Student: The target is a DUF4304 domain-containing protein from Bacteroidota, possibly just one domain of it.

Target sequence: MGLFFKVSDDKLLEVRNKIFREKGIPALEKNGFRKSPFSTAWFGKDDIGGFTYQMCRLSQNTRLEIVETIIARGDRWIQIYLNIFELRPQVASPEQLKGVDGLKYDLPPNSLTRMRLRVDDFKGMPLFNFVEHKLKSFNSESGLKKRAEELGDLIEKDLTNIDSFIKKWHELHQPNVTDWSGNRVK

The starting design, a 70-residue minibinder: GVEERLRLLREILRAAEKPGAKYEPRQAALLAKYIVERHPDPEAARRAIREILRGFPKTQPILQPVVDRA

Modelled complex:
């Protein structure tokens, strides 16, 4: 063990995916987020070598709030993005969108307001906002386990407190006004 | 149309190649897959997208397998 301890990209994916499934998804579900109804949304293994989880909630102001988590092959990140939409006509629940393509929600211009948690919600760089959703360095299996637990605790905390990030999102952006297919409307 | 979606793909790829990553390769992958899956001649769509990807060295290795499998 020590200086030459290495783990595969598959192991890094497995560790991060386990963290998000065990800590992230339940925290979002407690806040009323559910798996996205869109037919094009990923919820698990994606097509580009990693894992992607799109979850959404309808706010009390009838805004569609989308949290999308990306676990990419070849890095140590769990990337969490927030975007918010006002649909025309309004939906009574996200389930009404079942089977809708949903692709345009992730494309420009809609994607320009995606806010990455712990990255884009931070402006002006206070040092205390540099805690990252990332596996810190490790040089042993027990070190990896410790870093995974730390990241899991952070993910759970942040997603339990998702409303704080939603508040910040509204300070930075206005909701995207679209039809159900993500086409911008006036 | 197909031509409009290819133009959008180029714009996403330009953004994905910039530092700061507002246009992630994932968005380009979704659009590329969408284009191929819904094209009446999927192999022609794959060829067009492969040609586009030649100009984007950061994203090409990520998207090439997606396009080939789509």
């Amino acid at each position: 063990m020590g200086l030459f301890f290495k783990v595969s990209d598959d192991k890094l994916l497995e560790v991060r995916n386990k963290i998000f499934r065990e800590k992230g998804i339940p925290a979002l579900e407690k806040n009323g987020f559910r798996k996205s109804p869109f037919s094009t949304a990923w919820f698990g293994k994606d097509d580009i070598g990693g894992f992607t989880y799109q979850m959404c909630r309808l706010s009390q102001n009838t805004r569609l709030e989308i949290v999308e988590t990306i676990i990419a092959r070849g890095d140590r990140w769990i990337q969490i993005y927030l975007n918010i939409f006002e649909l025309r006509p309004q939906v009574a629940s996200p389930e009404q969108l079942k089977g809708v393509d949903g692709l345009k929600y992730d494309l420009p211009p809609n994607s320009l307001t995606r806010m990455r948690l712990r990255v884009d919600d931070f402006k002006g760089m206070p040092l205390f906002n540099f805690v990252e959703h990332k596996l810190k360095s490790f040089n042993s299996e027990s070190g990896l386990k410790k870093r995974a637990e730390e990241l899991g605790d952070l993910i759970e905390k942040d997603l339990t407190n998702i409303d704080s990030f939603i508040k910040k999102w509204h300070e930075l952006h206005q909701p995207n006004v679209t039809d159900w297919s993500g086409n911008r409307v006036k | 149309g197909v031509e409009e979606r290819l133009r959008l793909l180029r714009e996403i790829l330009r953004a994905a190649e910039k530092p700061g990553a507002k246009y992630e390769p994932r968005q380009a992958a979704l659009l590329a897959k969408y284009i191929v899956e819904r094209h009446p001649d999927p192999e022609a769509a794959r060829r067009a997208i492969r040609e586009i990807l030649r100009g984007f060295p950061k994203t090409q290795p990520i998207l090439q397998p997606v396009v080939d499998r789509a």

Where does it sit?

Tutor: Mainly through its helix 2, it covers a site mixing hydrophobic target residues, including W42, I48, I70, L103 and L107, with charged ones, including D47, E68, D106 and R114. All structures and outcomes here are computed, not measured.

Student: Binder R26 touches target W42, I48 and I70 and forms salt bridges with E68 and D106, while binder K33 pairs with target D47. Do R26W and K33N make a better or a worse binder?

Tutor: A worse one, by prediction. The mutant has no reliable pose, plausibly because both substitutions remove positive charges facing target acids.

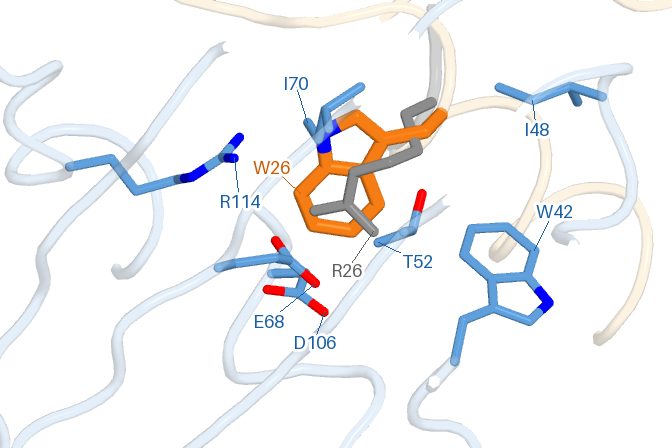
R26W overlaid on the earlier pose near target W42, E68 and D106, with the old side chain gray, the new orange and target residues blue. In every panel, a dashed line is a polar contact in that particular model; some don't hold up in repeat predictions, and the text doesn't count them.

Student: Binder Q27 hydrogen-bonds to the backbone of target D106. Is binding better after Q27N, or not?

Tutor: It's predicted to be worse, with uncertain placement. Asparagine keeps the amide but is one carbon shorter, so it may not reach that backbone.

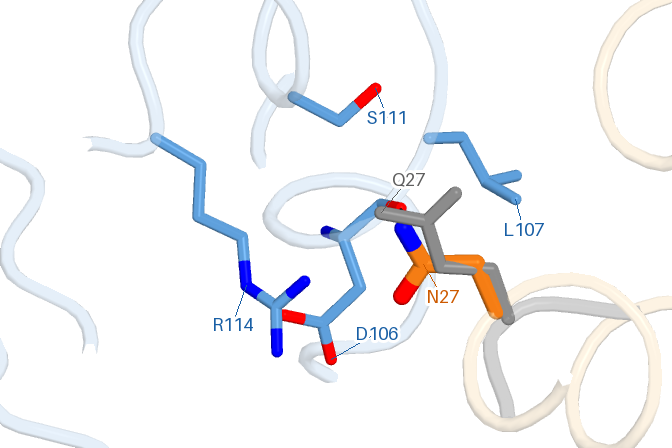
Q27N near target D106, L107 and S111.

Student: Binder L30 touches target W42, L103 and D106, binder L31 touches target L107, and binder K33 pairs with target D47. Do L30M, L31F and K33E undermine what the design does well?

Tutor: Yes, predicted binding falls, and no clear pose emerges. Glutamate might repel target D47, though no substitution is isolated here.

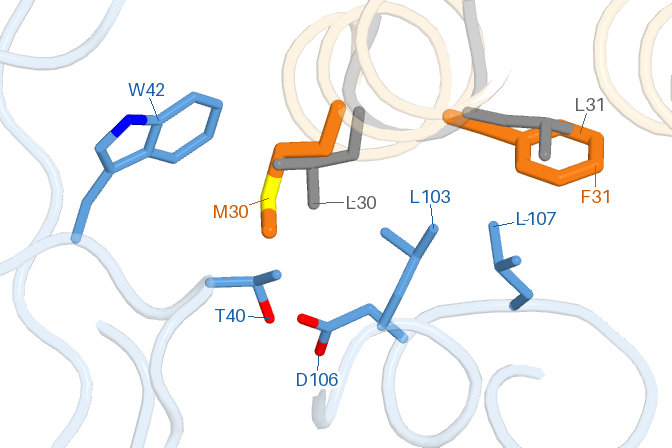
L30M and L31F overlaid on the earlier pose near target W42, L103 and L107.

Student: Binder Q27 and L30 both contact target D106. Would you judge Q27L with L30Y better or worse?

Tutor: Neither; predicted binding stays comparable, so the starting design remains. Binder L27 rests against target W42 and D106, and binder Y30 against target T40 and W42. New packing may offset the lost hydrogen bond.

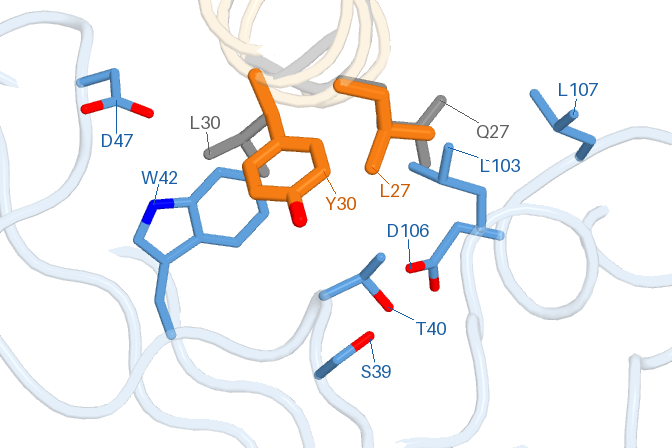
Q27L and L30Y near target T40, W42 and D106, with the old binder overlaid on the new pose.

Student: Binder L8 grazes target L107, binder E24 pairs with target R114, and binder L30 meets target W42. Is binding better after L8R, E24Q and L30F?

Tutor: No, it's modelled as worse. Losing the salt bridge or crowding position 30 could matter, but there is no dependable pose to tell us.

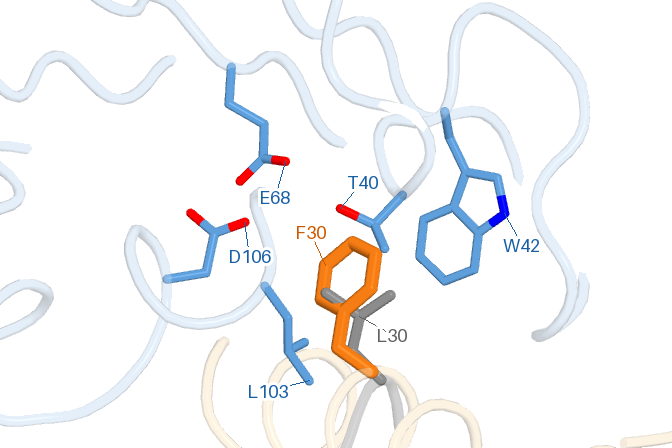
L30F near target W42, L103 and D106.

Student: Do Q27H and L30Y, replacing two contacts with target D106, undermine the design?

Tutor: Yes, the prediction worsens and the placement is unclear. Tyrosine is tolerated alongside binder L27, so histidine seems responsible, perhaps replacing neither glutamine's hydrogen bond nor leucine's packing.

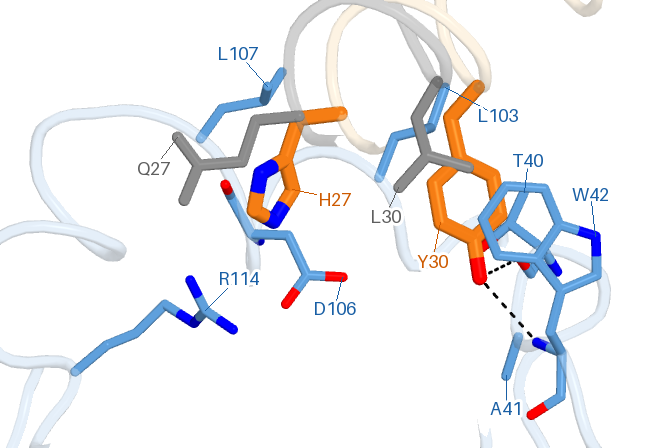
Q27H and L30Y near target T40, W42 and D106.

Student: Binder L31 lies against target L107. Does L31Y give a better or a worse binder?

Tutor: A worse predicted binder, without a settled pose. Tyrosine may be too bulky or polar for this contact between leucines.

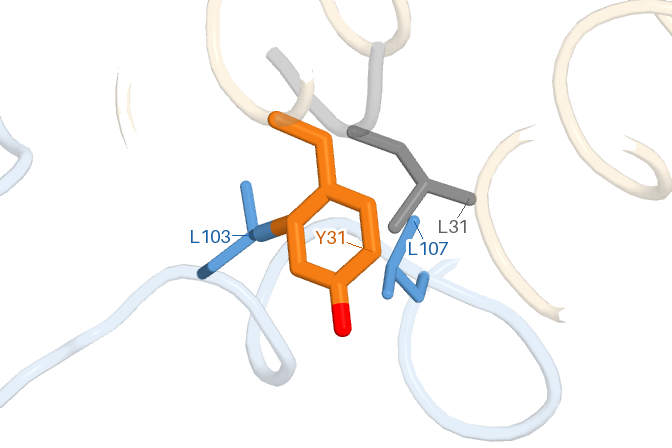
L31Y near target L103 and L107.

Student: Binder L30 touches target W42, L103 and D106, and binder Y34 also touches target L103. Is binding better after L30K and Y34H, or not?

Tutor: Better, yes, in the prediction, and both carry forward. Binder K30 still lies along target W42 and adds salt bridges with E68 and D106, while binder H34 meets target D101 and L103. Lysine's hydrocarbon stem and charged tip seem suited to an aromatic ring beside acids, though either substitution may contribute.

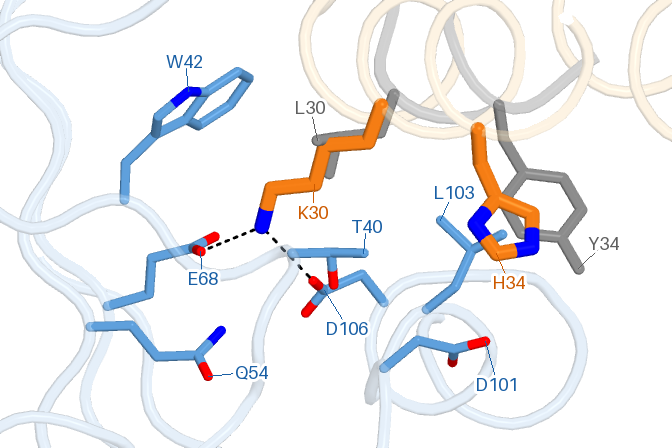
L30K and Y34H near target W42, E68, D101 and D106.

Student: Do Q27F and K30R, changing the backbone bond to target D106 and those salt bridges, undermine the best design so far?

Tutor: Yes, predicted binding is far worse, with no trustworthy pose. Phenylalanine cannot make that hydrogen bond, and arginine's broader tip may not fit where lysine does.

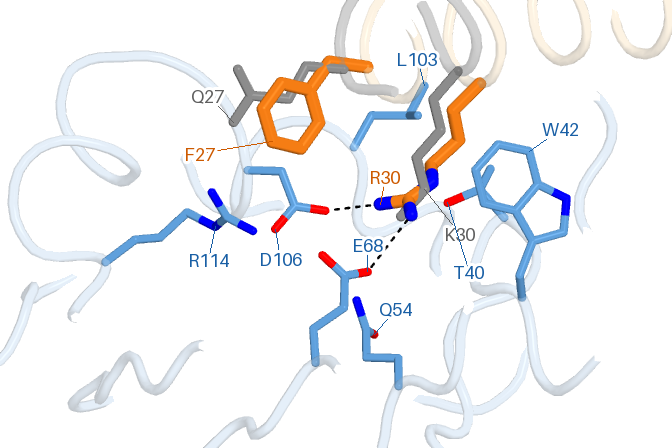
K30R and Q27F near target W42, E68 and D106.

Student: Binder K22, in a loop, is near the like charge of target R116. Binder A29 grazes target W42 and I48, and binder R38 grazes target D101. Are K22R, A29R and R38Y together better or worse?

Tutor: Far worse, by prediction, and the mutant can't be placed reliably. Arginine may crowd position 29, while K22R leaves any repulsion unrelieved.

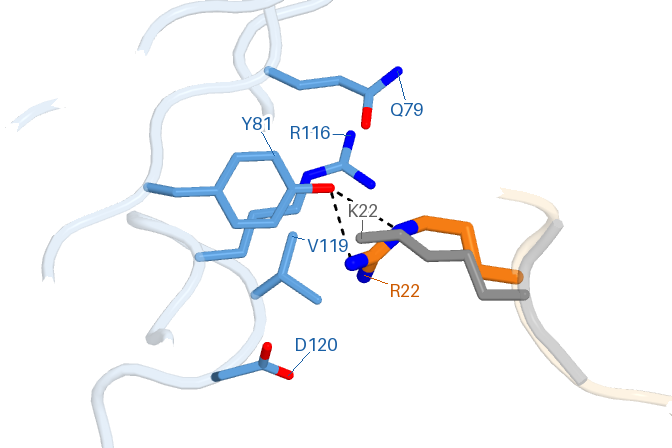
K22R near target Q79, Y81 and R116.

Student: Binder L8, in helix 1, brushes target L107, and binder H34 touches target D101 and L103. Is binding better after L8I and H34N?

Tutor: No, it's computed to be worse. Binder I8 still brushes target L107, while binder N34 keeps only target L103. Losing the contact with target D101 may explain it.

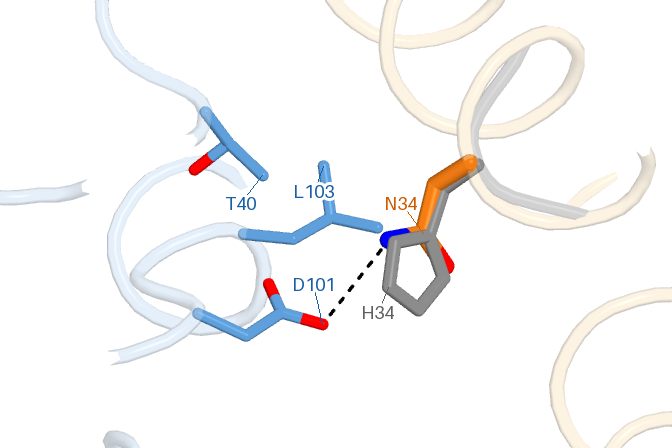
H34N near target D101 and L103.

Student: Binder K22 remains near target R116. Binder R26 now pairs with target D46, hydrogen-bonds to T52 and touches W42, I48 and I70. Binder R54, in helix 3, has no consistent contact. Do K22N, R26T and R54A undermine this?

Tutor: No, they build on it in the prediction, and all carry forward. Binder N22 skims target W77 and R116, and binder T26 touches target W42 and I70. Binder L8 gains target P108, and binder E24 gains target I70. Less positive charge near the target's arginines may help, but the credit can't be divided.

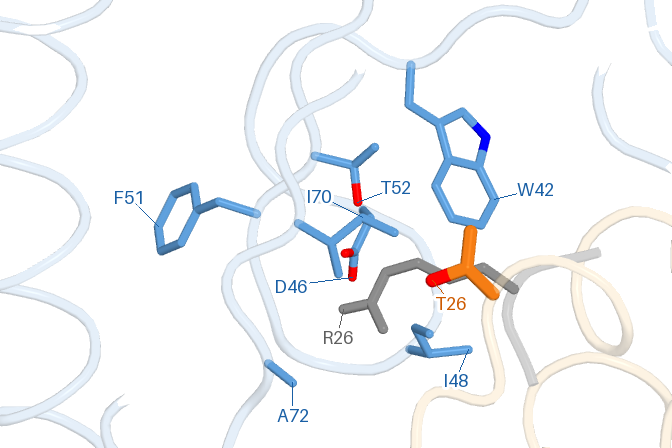
R26T near target W42, D46, I48 and I70.

Student: Binder N22 skims target R116, binder E24 touches target I70, and binder K30 bridges target E68 and D106. Do N22R, E24D and K30L make a better or a worse binder?

Tutor: A far worse one, as modelled. Binder D24 pairs with target R114, but binder R22 presses against positive target R116, and binder L30 forms no salt bridges. Those last two changes probably outweigh the gain.

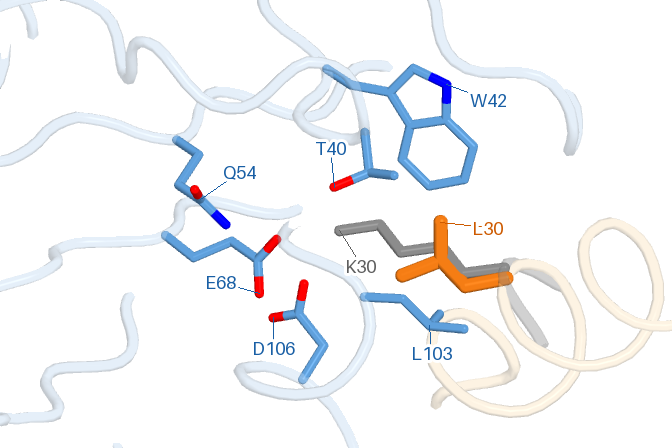
K30L near target W42, E68 and D106.

Student: Is binding better after E24L alone, at that contact with target I70?

Tutor: No, it's predicted to be far worse. Binder L24 finds no steady partner. Despite some new packing elsewhere, binder L8 and L31 lose target P108 and L107, respectively. Glutamate may help orient the binder, perhaps through attraction to target R114.

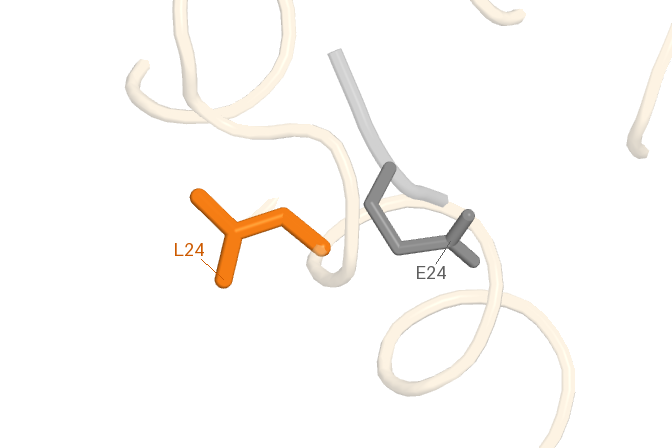
E24L, with the old binder overlaid on the new pose and no target residue close enough to draw.

Student: Binder Y23 grazes target Q79, binder E24 touches target I70, and binder K30 holds its salt bridges. Do Y23A, E24L and K30I undermine the design?

Tutor: Yes, severely, in the prediction, leaving no convincing pose. E24L is already costly alone, and removing lysine's charge may add to that.

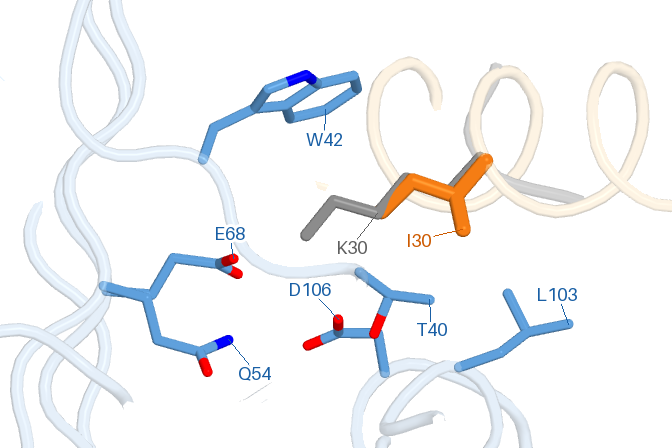
K30I near target W42, E68 and D106.

Student: Binder A29 only just reaches target W42 and I48. Is A29K better or worse?

Tutor: Far worse for predicted binding, with the placement unresolved. A long charged side chain probably lacks room there, which also fits the mutant containing A29R.

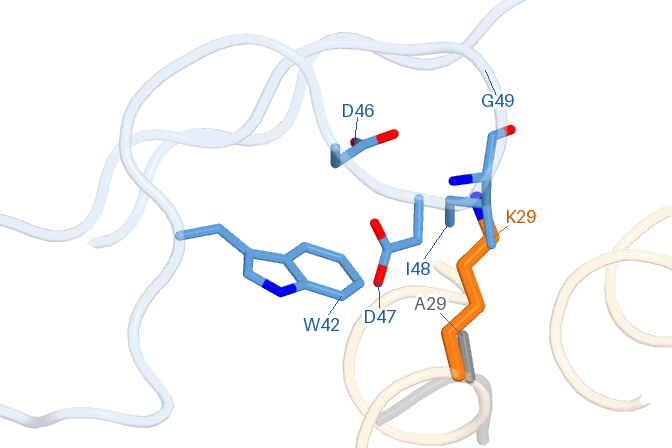
A29K overlaid on the earlier pose near target W42, D47 and I48.

Student: Binder T26 touches target W42 and I70. Is binding better after T26Y, or not?

Tutor: Better, yes, as computed, and it is kept. Binder Y26 covers target W42, I48 and I70. Binder E24 leaves target I70, while binder Y23 gains packing against target I70 and Y81 and a hydrogen bond to E68. The ring probably fills the hydrophobic patch more fully. The earlier tryptophan is bulkier and comes with K33N in a different background, so it isn't a direct comparison.

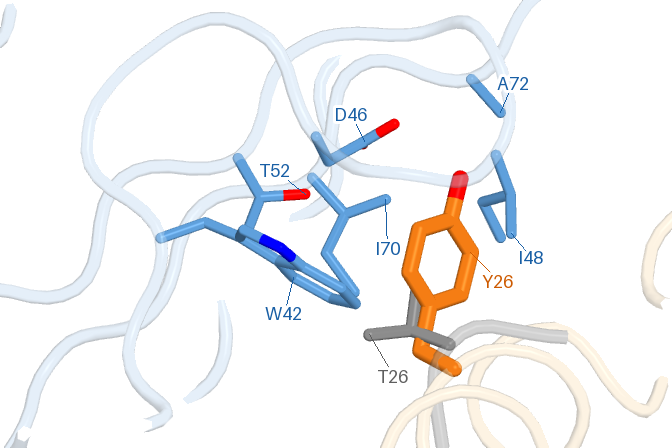
T26Y near target W42, I48 and I70.

Student: Which design comes out best overall?

Tutor: That one, carrying K22N, R26Y, L30K, Y34H and R54A relative to the start. Its predicted binding is far better, and its interface is modelled with confidence.

Its sequence: GVEERLRLLREILRAAEKPGANYEPYQAAKLAKHIVERHPDPEAARRAIREILAGFPKTQPILQPVVDRA

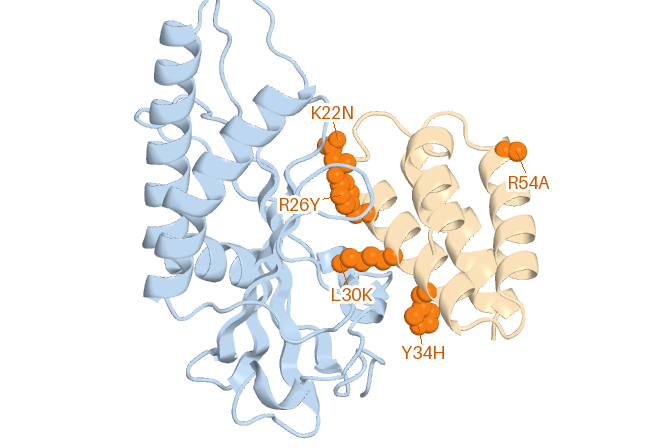
The final complex, with the target pale blue, the binder pale orange and side chains that differ from the start as orange spheres.

Student: What does this target want from a binder?

Tutor: The predictions favor a helix combining snug packing with matched charges. Binder Y26 covers target W42, I48 and I70, and binder Y23 packs beside it. Binder K30 pairs with target E68 and D106, binder E24 with target R114, binder K33 with target D47, and binder R38 with target D101. Binder Q27 hydrogen-bonds to target S111 and the D106 backbone, while binder L31 and H34 meet target L107 and L103, respectively.

They also favor keeping binder position 29 small and, less certainly, 22 neutral. They argue against leucine at 24, a shorter amide at 27 and tyrosine at 31 and, from combined substitutions only, against giving up the lysines at 30 and 33.